# Fitting a nanobody to a Mesorhizobium hydantoinase B/oxoprolinase domain-containing protein

A surface that mixes exposed hydrocarbon with charged groups poses a double problem: a binder must cover the nonpolar parts without stranding polar atoms away from water. The site considered here, on a hydantoinase B/oxoprolinase domain-containing protein from an unclassified Mesorhizobium, is such a surface. An alanine-rich helix and a loop bearing a phenylalanine lie beside strands that carry both aliphatic side chains and arginines.

Target sequence, possibly one domain of the protein: MPGVPDEVIRACHDAIESAAAPFGATRVRVSSAGLVRQLSRDTISAPVEVSIDYVRQGSVETRQAPIKCELNATGSVIGLT

Starting binder, a nanobody of 121 residues: QVQLQESGGGLVQPGGSLRLSCAASGRTSSSDIKSWFRQAPGKEREFVAVAFAGGILTFYADSVQGRFTVSRDDAKNTVYLQMNSLKPEDTAVYYCAILKFNSRGELIMYWGQGTQVTVSA

All structures and outcomes here are computed, so each shift in binding is a prediction rather than a measurement. Residues are numbered sequentially along each chain, not by an antibody scheme. Each step alters the reference, meaning the best binder so far, and is judged against it. The starting design is the first reference.

## Step 1. T58I and F101R

Together, T58I in CDR2 and F101R in CDR3 are predicted to weaken binding greatly, and neither is kept. Binder position 58 retains its backbone hydrogen bond to target R63. Binder F101 lies against target A15, V77, I78 and L80, whereas arginine gives up V77 and L80 and forms hydrogen bonds to target S18 and the A15 backbone. A charge probably suits this nonpolar patch poorly, though the paired changes cannot be separated.

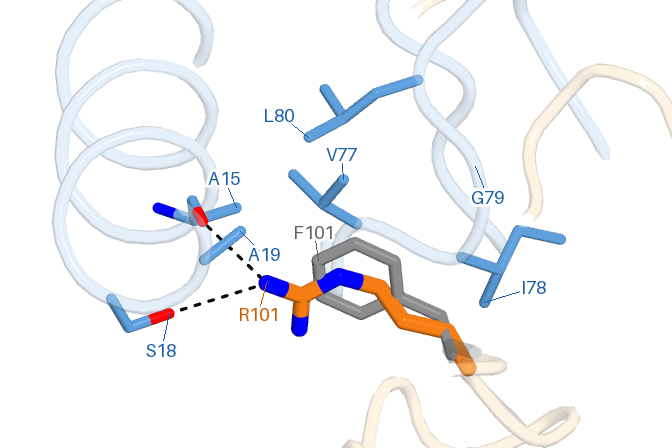
F101R, with the old side chain in gray, the new one in orange and target residues, including A15, S18, V77, I78 and L80, in blue. Each close-up shows one of several predicted models, with close polar atoms joined by dashes; some don't hold up in repeat predictions, and the text doesn't count them.

## Step 2. F101Y

F101Y alone is predicted to impair binding, so the phenylalanine stays. Tyrosine still rests on target V77, I78 and L80, but a hydrogen bond to the backbone of target A15 replaces the packing against that residue. The new bond may not repay the cost of taking a hydroxyl out of water.

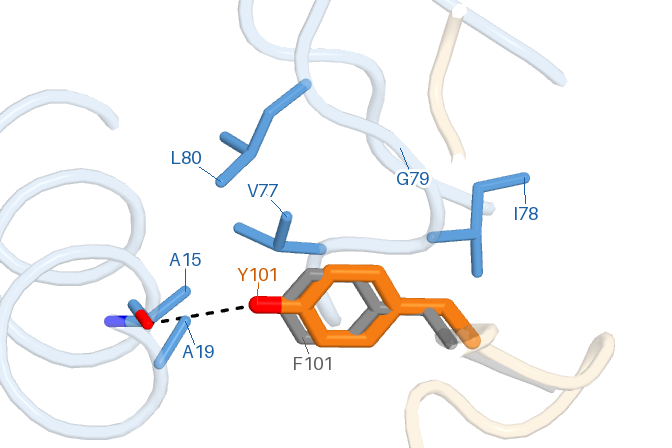
F101Y among target A15, V77, I78 and L80.

## Step 3. N102D

With N102D in CDR3, predicted binding is essentially unchanged, and the reference stands. Both asparagine and aspartate only graze target I78, so the added charge seems to have little to act on. Elsewhere, binder L57 loses contact with target R63 at no evident cost.

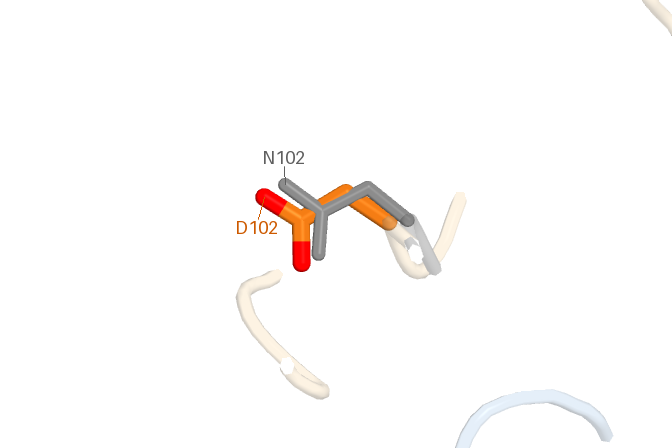
N102D, with no target residue near enough to be drawn.

## Step 4. S30R and T58D

The combination of S30R in CDR1 and T58D in CDR2 is predicted to strengthen binding and becomes the reference. Binder position 30 remains peripheral: serine brushes target L80 and T81, and arginine only T81. Binder D58 preserves the backbone hydrogen bond to target R63, while binder A53 slips off target T81. A negative charge near that arginine is a plausible benefit, but no salt bridge appears, and this step cannot assign the gain to either change.

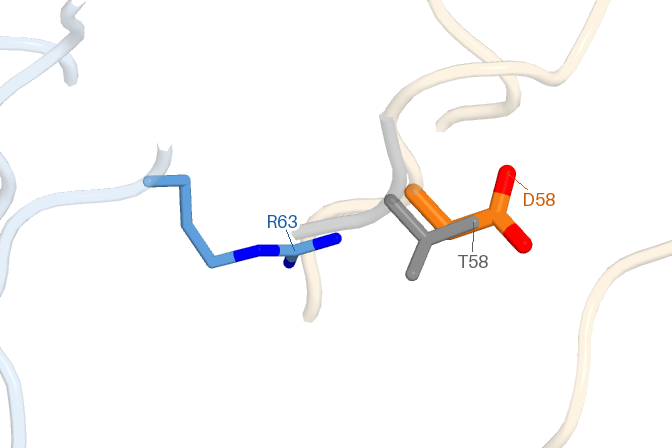
T58D beside target R63.

## Step 5. I108Y

I108Y in CDR3 is expected to help and is carried forward. Neither side chain makes lasting contact with the target, so any explanation is indirect. The neighboring binder M109 now meets target F23, and binder A53 and F59 reach target T81 and E61, respectively. Tyrosine may alter how the loop sits and, through it, the seating of the whole nanobody.

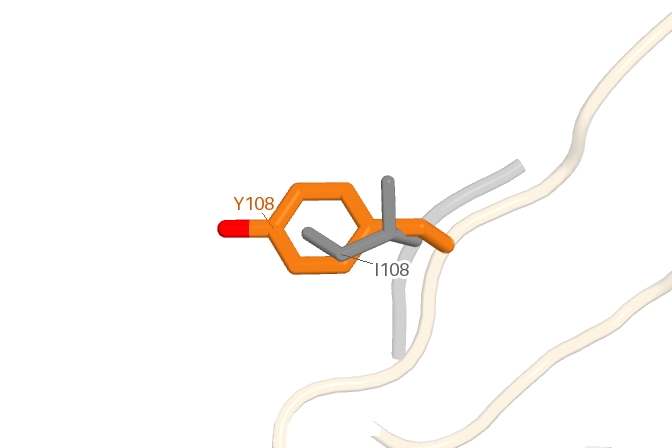
I108Y, with no target residue within drawing range.

## Step 6. S35A and F52Y

Predicted binding is reduced by S35A in CDR1 together with F52Y in CDR2, and both are dropped. Alanine at binder position 35 touches target F23 as serine does. Binder F52 sits against target A20, but tyrosine only skims target A19, A20, F23 and Y54, and contacts with target T81 and E61 lapse elsewhere. Looser packing of the ring could explain the loss, although a part for S35A cannot be excluded.

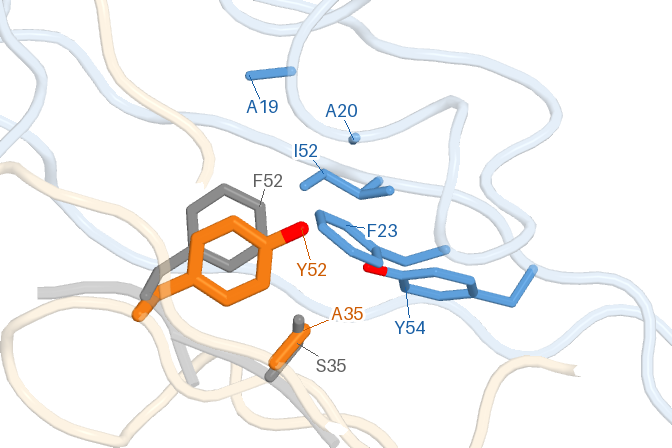
F52Y and S35A with target A19, A20, F23, I52 and Y54.

## Step 7. V50S

V50S in CDR2 is predicted to weaken binding, and valine is retained. Both residues contact target F23, but serine offers the ring a smaller, more polar surface, which is the likely drawback. Binder F52 gains contacts with target I16, A19 and F23, while binder I56 and L57 lose some of their hold on the target strand.

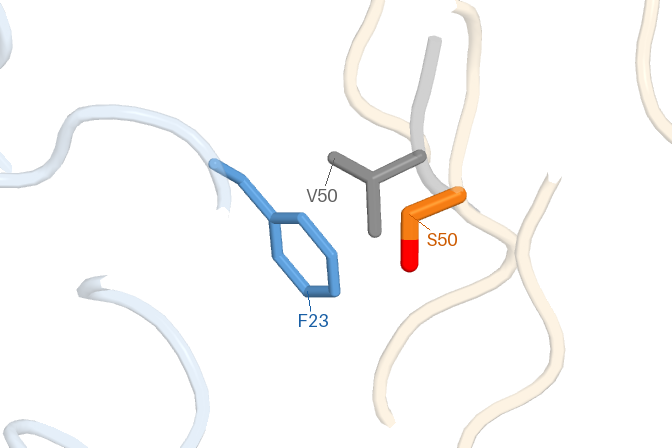
V50S next to target F23.

## Step 8. F101Y

Applied to the present reference, F101Y is predicted to impair binding severely and is again discarded. Tyrosine once more forms a hydrogen bond to the backbone of target A15, this time losing target V77. Contacts with target T81 and E61 also disappear elsewhere. A penalty in two backgrounds suggests that this patch accommodates a hydroxyl poorly even when it finds a partner.

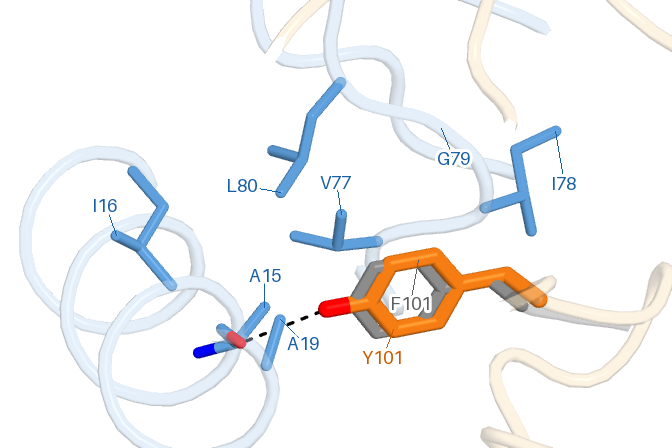
F101Y with target A15, I16, A19, V77, I78 and L80.

## Step 9. A53G and L107I

A53G in CDR2 and L107I in CDR3 are jointly expected to hurt a great deal, so the reference stays. Glycine turns the packing of binder A53 on target T81 into a glancing touch, while isoleucine, like leucine, meets target S18 and A19. Binder F59 also leaves target R56 and E61. Added backbone flexibility or altered side-chain branching might shift the fit, but their effects are not separable.

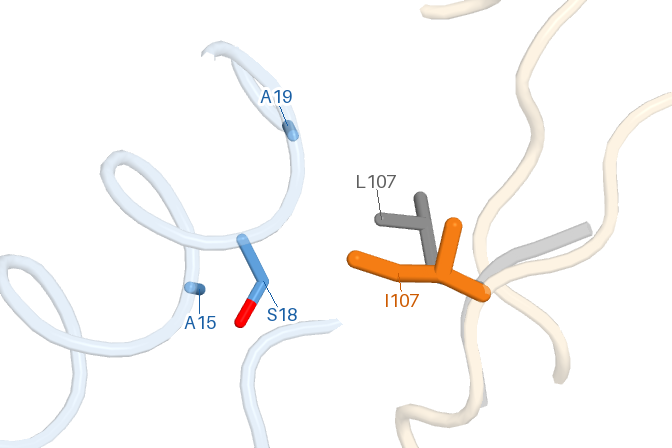
L107I facing target A15, S18 and A19.

## Step 10. F101L

F101L is predicted to weaken binding sharply and is not adopted. Leucine keeps target I78 and L80 and adds G79, but no longer reaches A15 or V77. Hydrophobicity alone therefore seems insufficient: the longer, flat phenyl side chain apparently serves to span the target's helix and the residues opposite it.

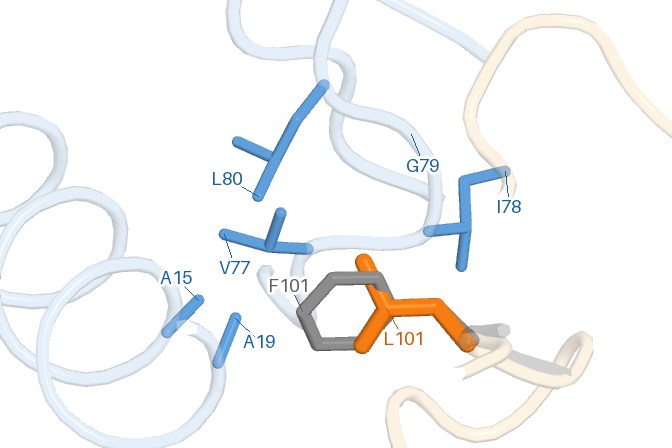
F101L amid target A15, V77, I78, G79 and L80.

## Step 11. A53G and F59P

When A53G accompanies F59P in CDR2, predicted binding is greatly reduced, and the pair is set aside. Binder F59 covers target Y54, R56 and E61, of which proline retains only Y54. Glycine again gives up the packing on target T81. Both changes alter backbone preferences as well as removing surface, so either could disturb the way CDR2 lies along the target.

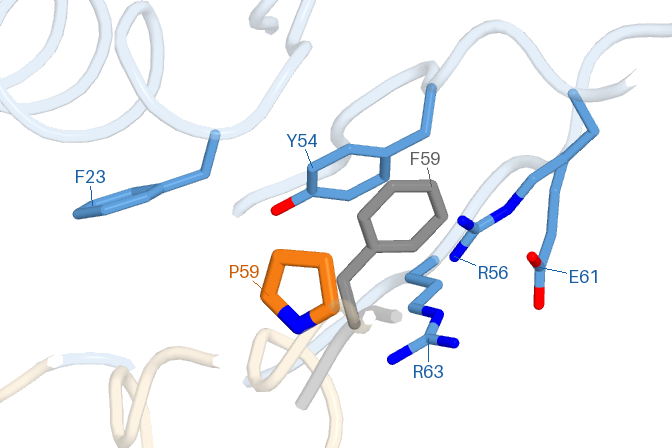
F59P near target Y54, R56, E61 and R63.

## Step 12. G105K

G105K in CDR3 is expected to hurt markedly, and glycine remains. The glycine lightly touches target S76, V77 and I78, whereas lysine finds no stable partner. Nearby, binder F101 loses target I78, and binder S103 loses its backbone hydrogen bond to target N72. Glycine may permit a turn or a close approach on which those neighbors depend.

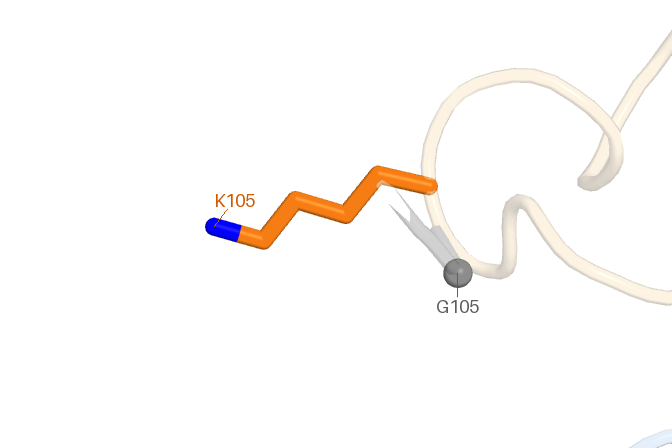
G105K, with the old binder laid onto the new pose and no target residue close enough to show.

## Step 13. L107F

L107F is predicted to impair binding substantially, leaving the reference as it is. Leucine lies against target S18 and A19, but phenylalanine holds only A19. Binder L99 also parts from target A19, and binder M109 from target F23. The larger ring may prop CDR3 away from the helix.

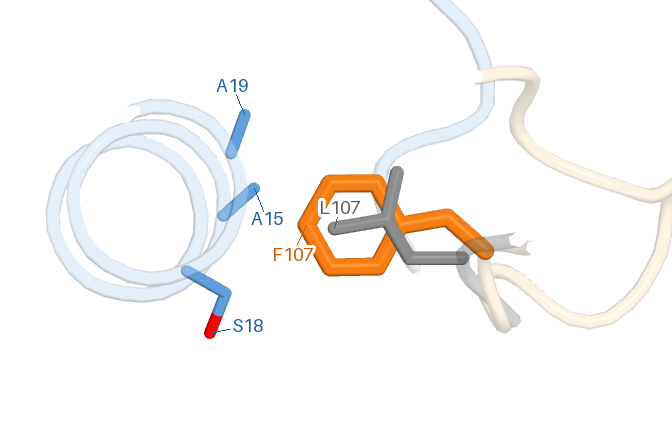
L107F alongside target A15, S18 and A19.

## Step 14. I56A

I56A in CDR2 is predicted to improve binding and enters the reference. Isoleucine presses on target A65, while alanine merely brushes target R63, Q64 and A65, and binder F59 loses target E61. These contacts do not explain the gain. Relief of crowding or strain from the branched side chain is one possibility.

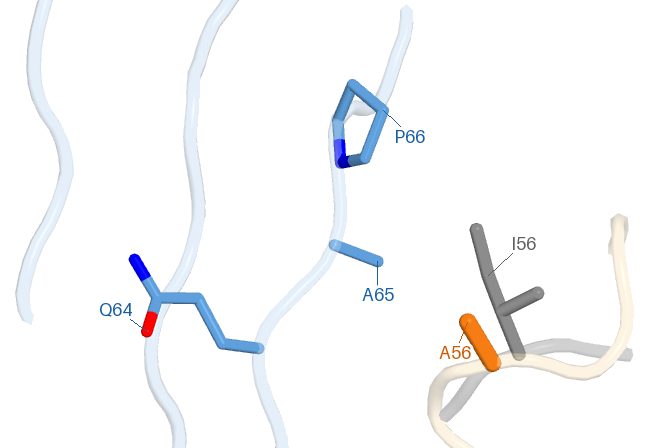
I56A beside target Q64, A65 and P66.

## Step 15. L57M

L57M in CDR2 leaves predicted binding about the same, so leucine is kept. Both side chains contact target I52, R63, Q64 and A65, and methionine exchanges target I67 for target V50. Trading one aliphatic neighbor for another appears to be an even bargain.

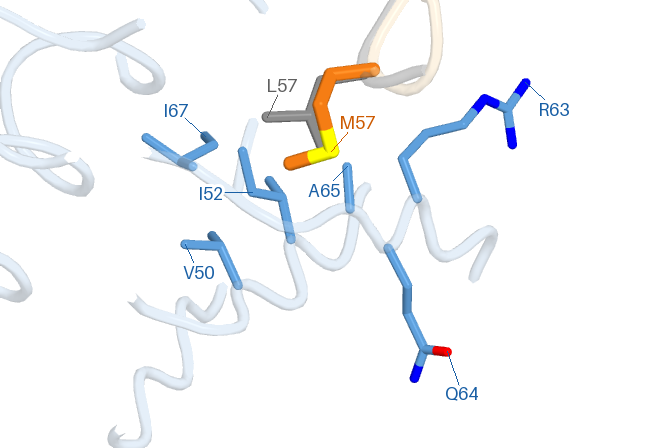
L57M with target V50, I52, R63, Q64, A65 and I67.

## Step 16. D58T

D58T, which restores the starting residue, is predicted to weaken binding greatly, and aspartate stays. The backbone hydrogen bond to target R63 gives way to a faint contact, and binder F59 leaves target R56. Because binder R30 remains in place, this step isolates the value of D58 in the current reference. Threonine does make that bond in the starting design, so the advantage of aspartate may lie in its charge, which could steady this segment near the target's arginines.

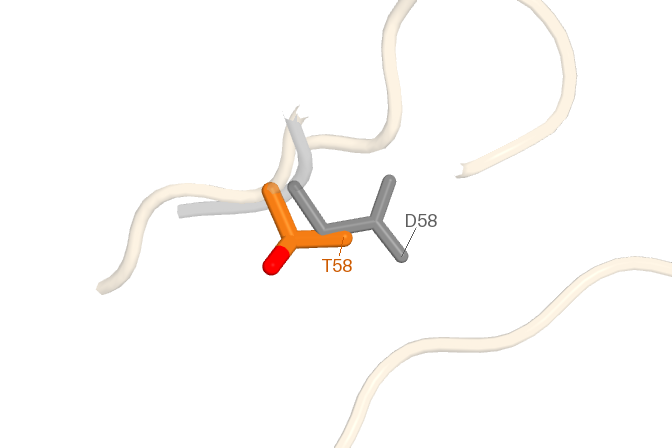
D58T, with no target residue close enough to be drawn.

## Step 17. F59L

Predicted binding is much reduced by F59L, which is not retained. Leucine preserves contact with target Y54 and R63 but loses R56, and binder L57 withdraws from target Q64 and I67. An aromatic face can pair favorably with tyrosine and arginine side chains, and a smaller aliphatic group is probably a poor substitute.

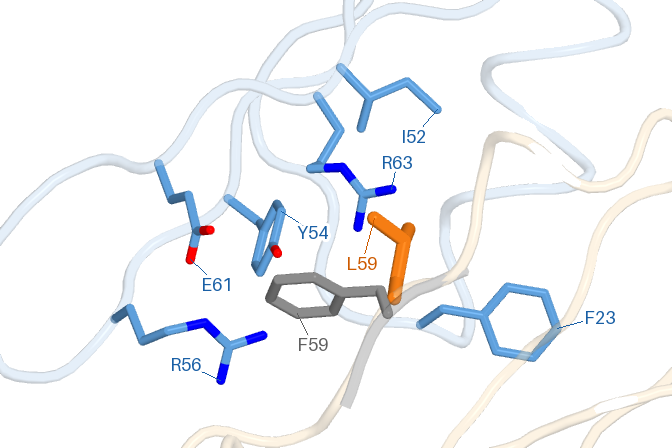
F59L among target I52, Y54, R56 and R63.

## Step 18. S35R

S35R in CDR1 is expected to hurt considerably, so serine remains. Arginine still touches target F23 and adds a hydrogen bond to the backbone of target A19, but binder I33 and L99 both lose their contact with F23. A long, charged side chain seems to disrupt the enclosure around that ring.

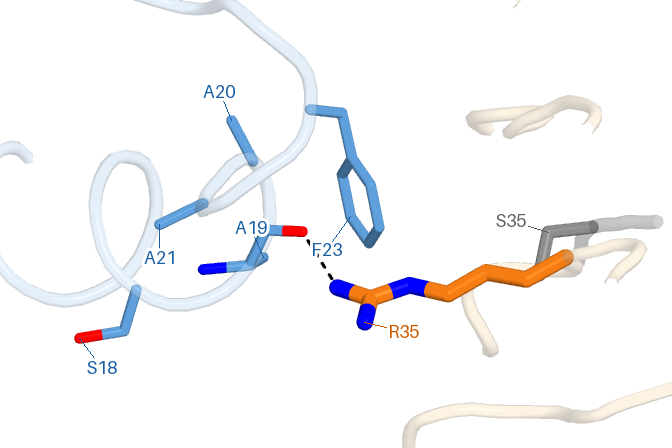
S35R near target S18, A19, A20 and F23.

## Step 19. F59W

With F59W, predicted binding is practically unchanged, and the reference is kept. Tryptophan maintains the contacts with target Y54, R56 and R63 and adds E61. Set beside leucine and proline, it suggests that an aromatic face matters here, while extra ring area brings no clear benefit.

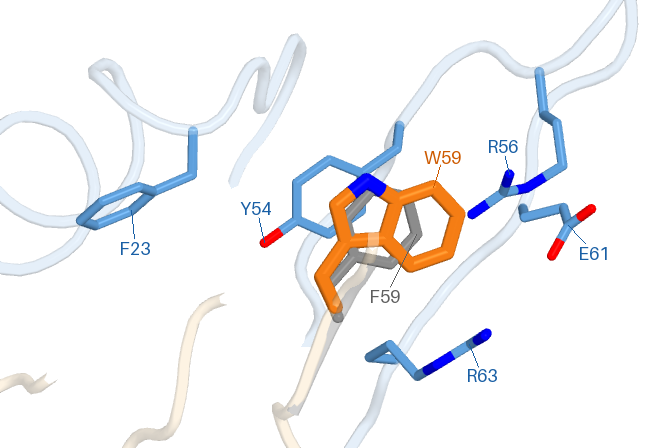
F59W with target Y54, R56, E61 and R63.

## The resulting design

The best design is the reference established in step 14, carrying S30R, I56A, T58D and I108Y. It is predicted to bind far better than the starting nanobody, and its interface is modelled with confidence.

Final sequence: QVQLQESGGGLVQPGGSLRLSCAASGRTSRSDIKSWFRQAPGKEREFVAVAFAGGALDFYADSVQGRFTVSRDDAKNTVYLQMNSLKPEDTAVYYCAILKFNSRGELYMYWGQGTQVTVSA

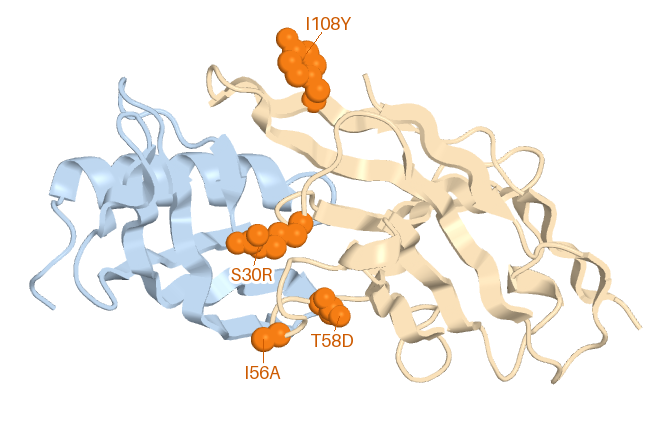
The whole final complex, with the target in pale blue, the binder in pale orange and side chains that differ from the start as orange spheres.

## What this target wants from a binder

The predictions favor a close, largely nonpolar enclosure for target F23, formed by binder I33, S35, F37, F47, V50, L99 and M109, with position 35 small and position 50 hydrophobic. They favor phenylalanine at binder position 101 to span target A15, V77, I78 and L80, since neither tyrosine nor leucine replaces it. In the same loop, leucine at 107 suits the target helix, and glycine at 105 appears to support the bond from binder S103 to target N72.

Along the target strands, the preferred binder has an aromatic ring at 59 against target Y54, R56 and R63, leucine or methionine at 57, and aspartate at 58 near target R63. Binder D62 supplies a salt bridge to target R56, although no step tests it. At the margins, alanine at binder position 56 and tyrosine at 108 are favored for reasons that seem indirect, while the separate contribution of binder R30 is unknown.

The predictions argue against polar groups in the nonpolar patches, added bulk at binder positions 35, 105 and 107, and removal of the rings at 59 and 101. On this surface, a new hydrogen bond is not expected to make up for disturbed packing.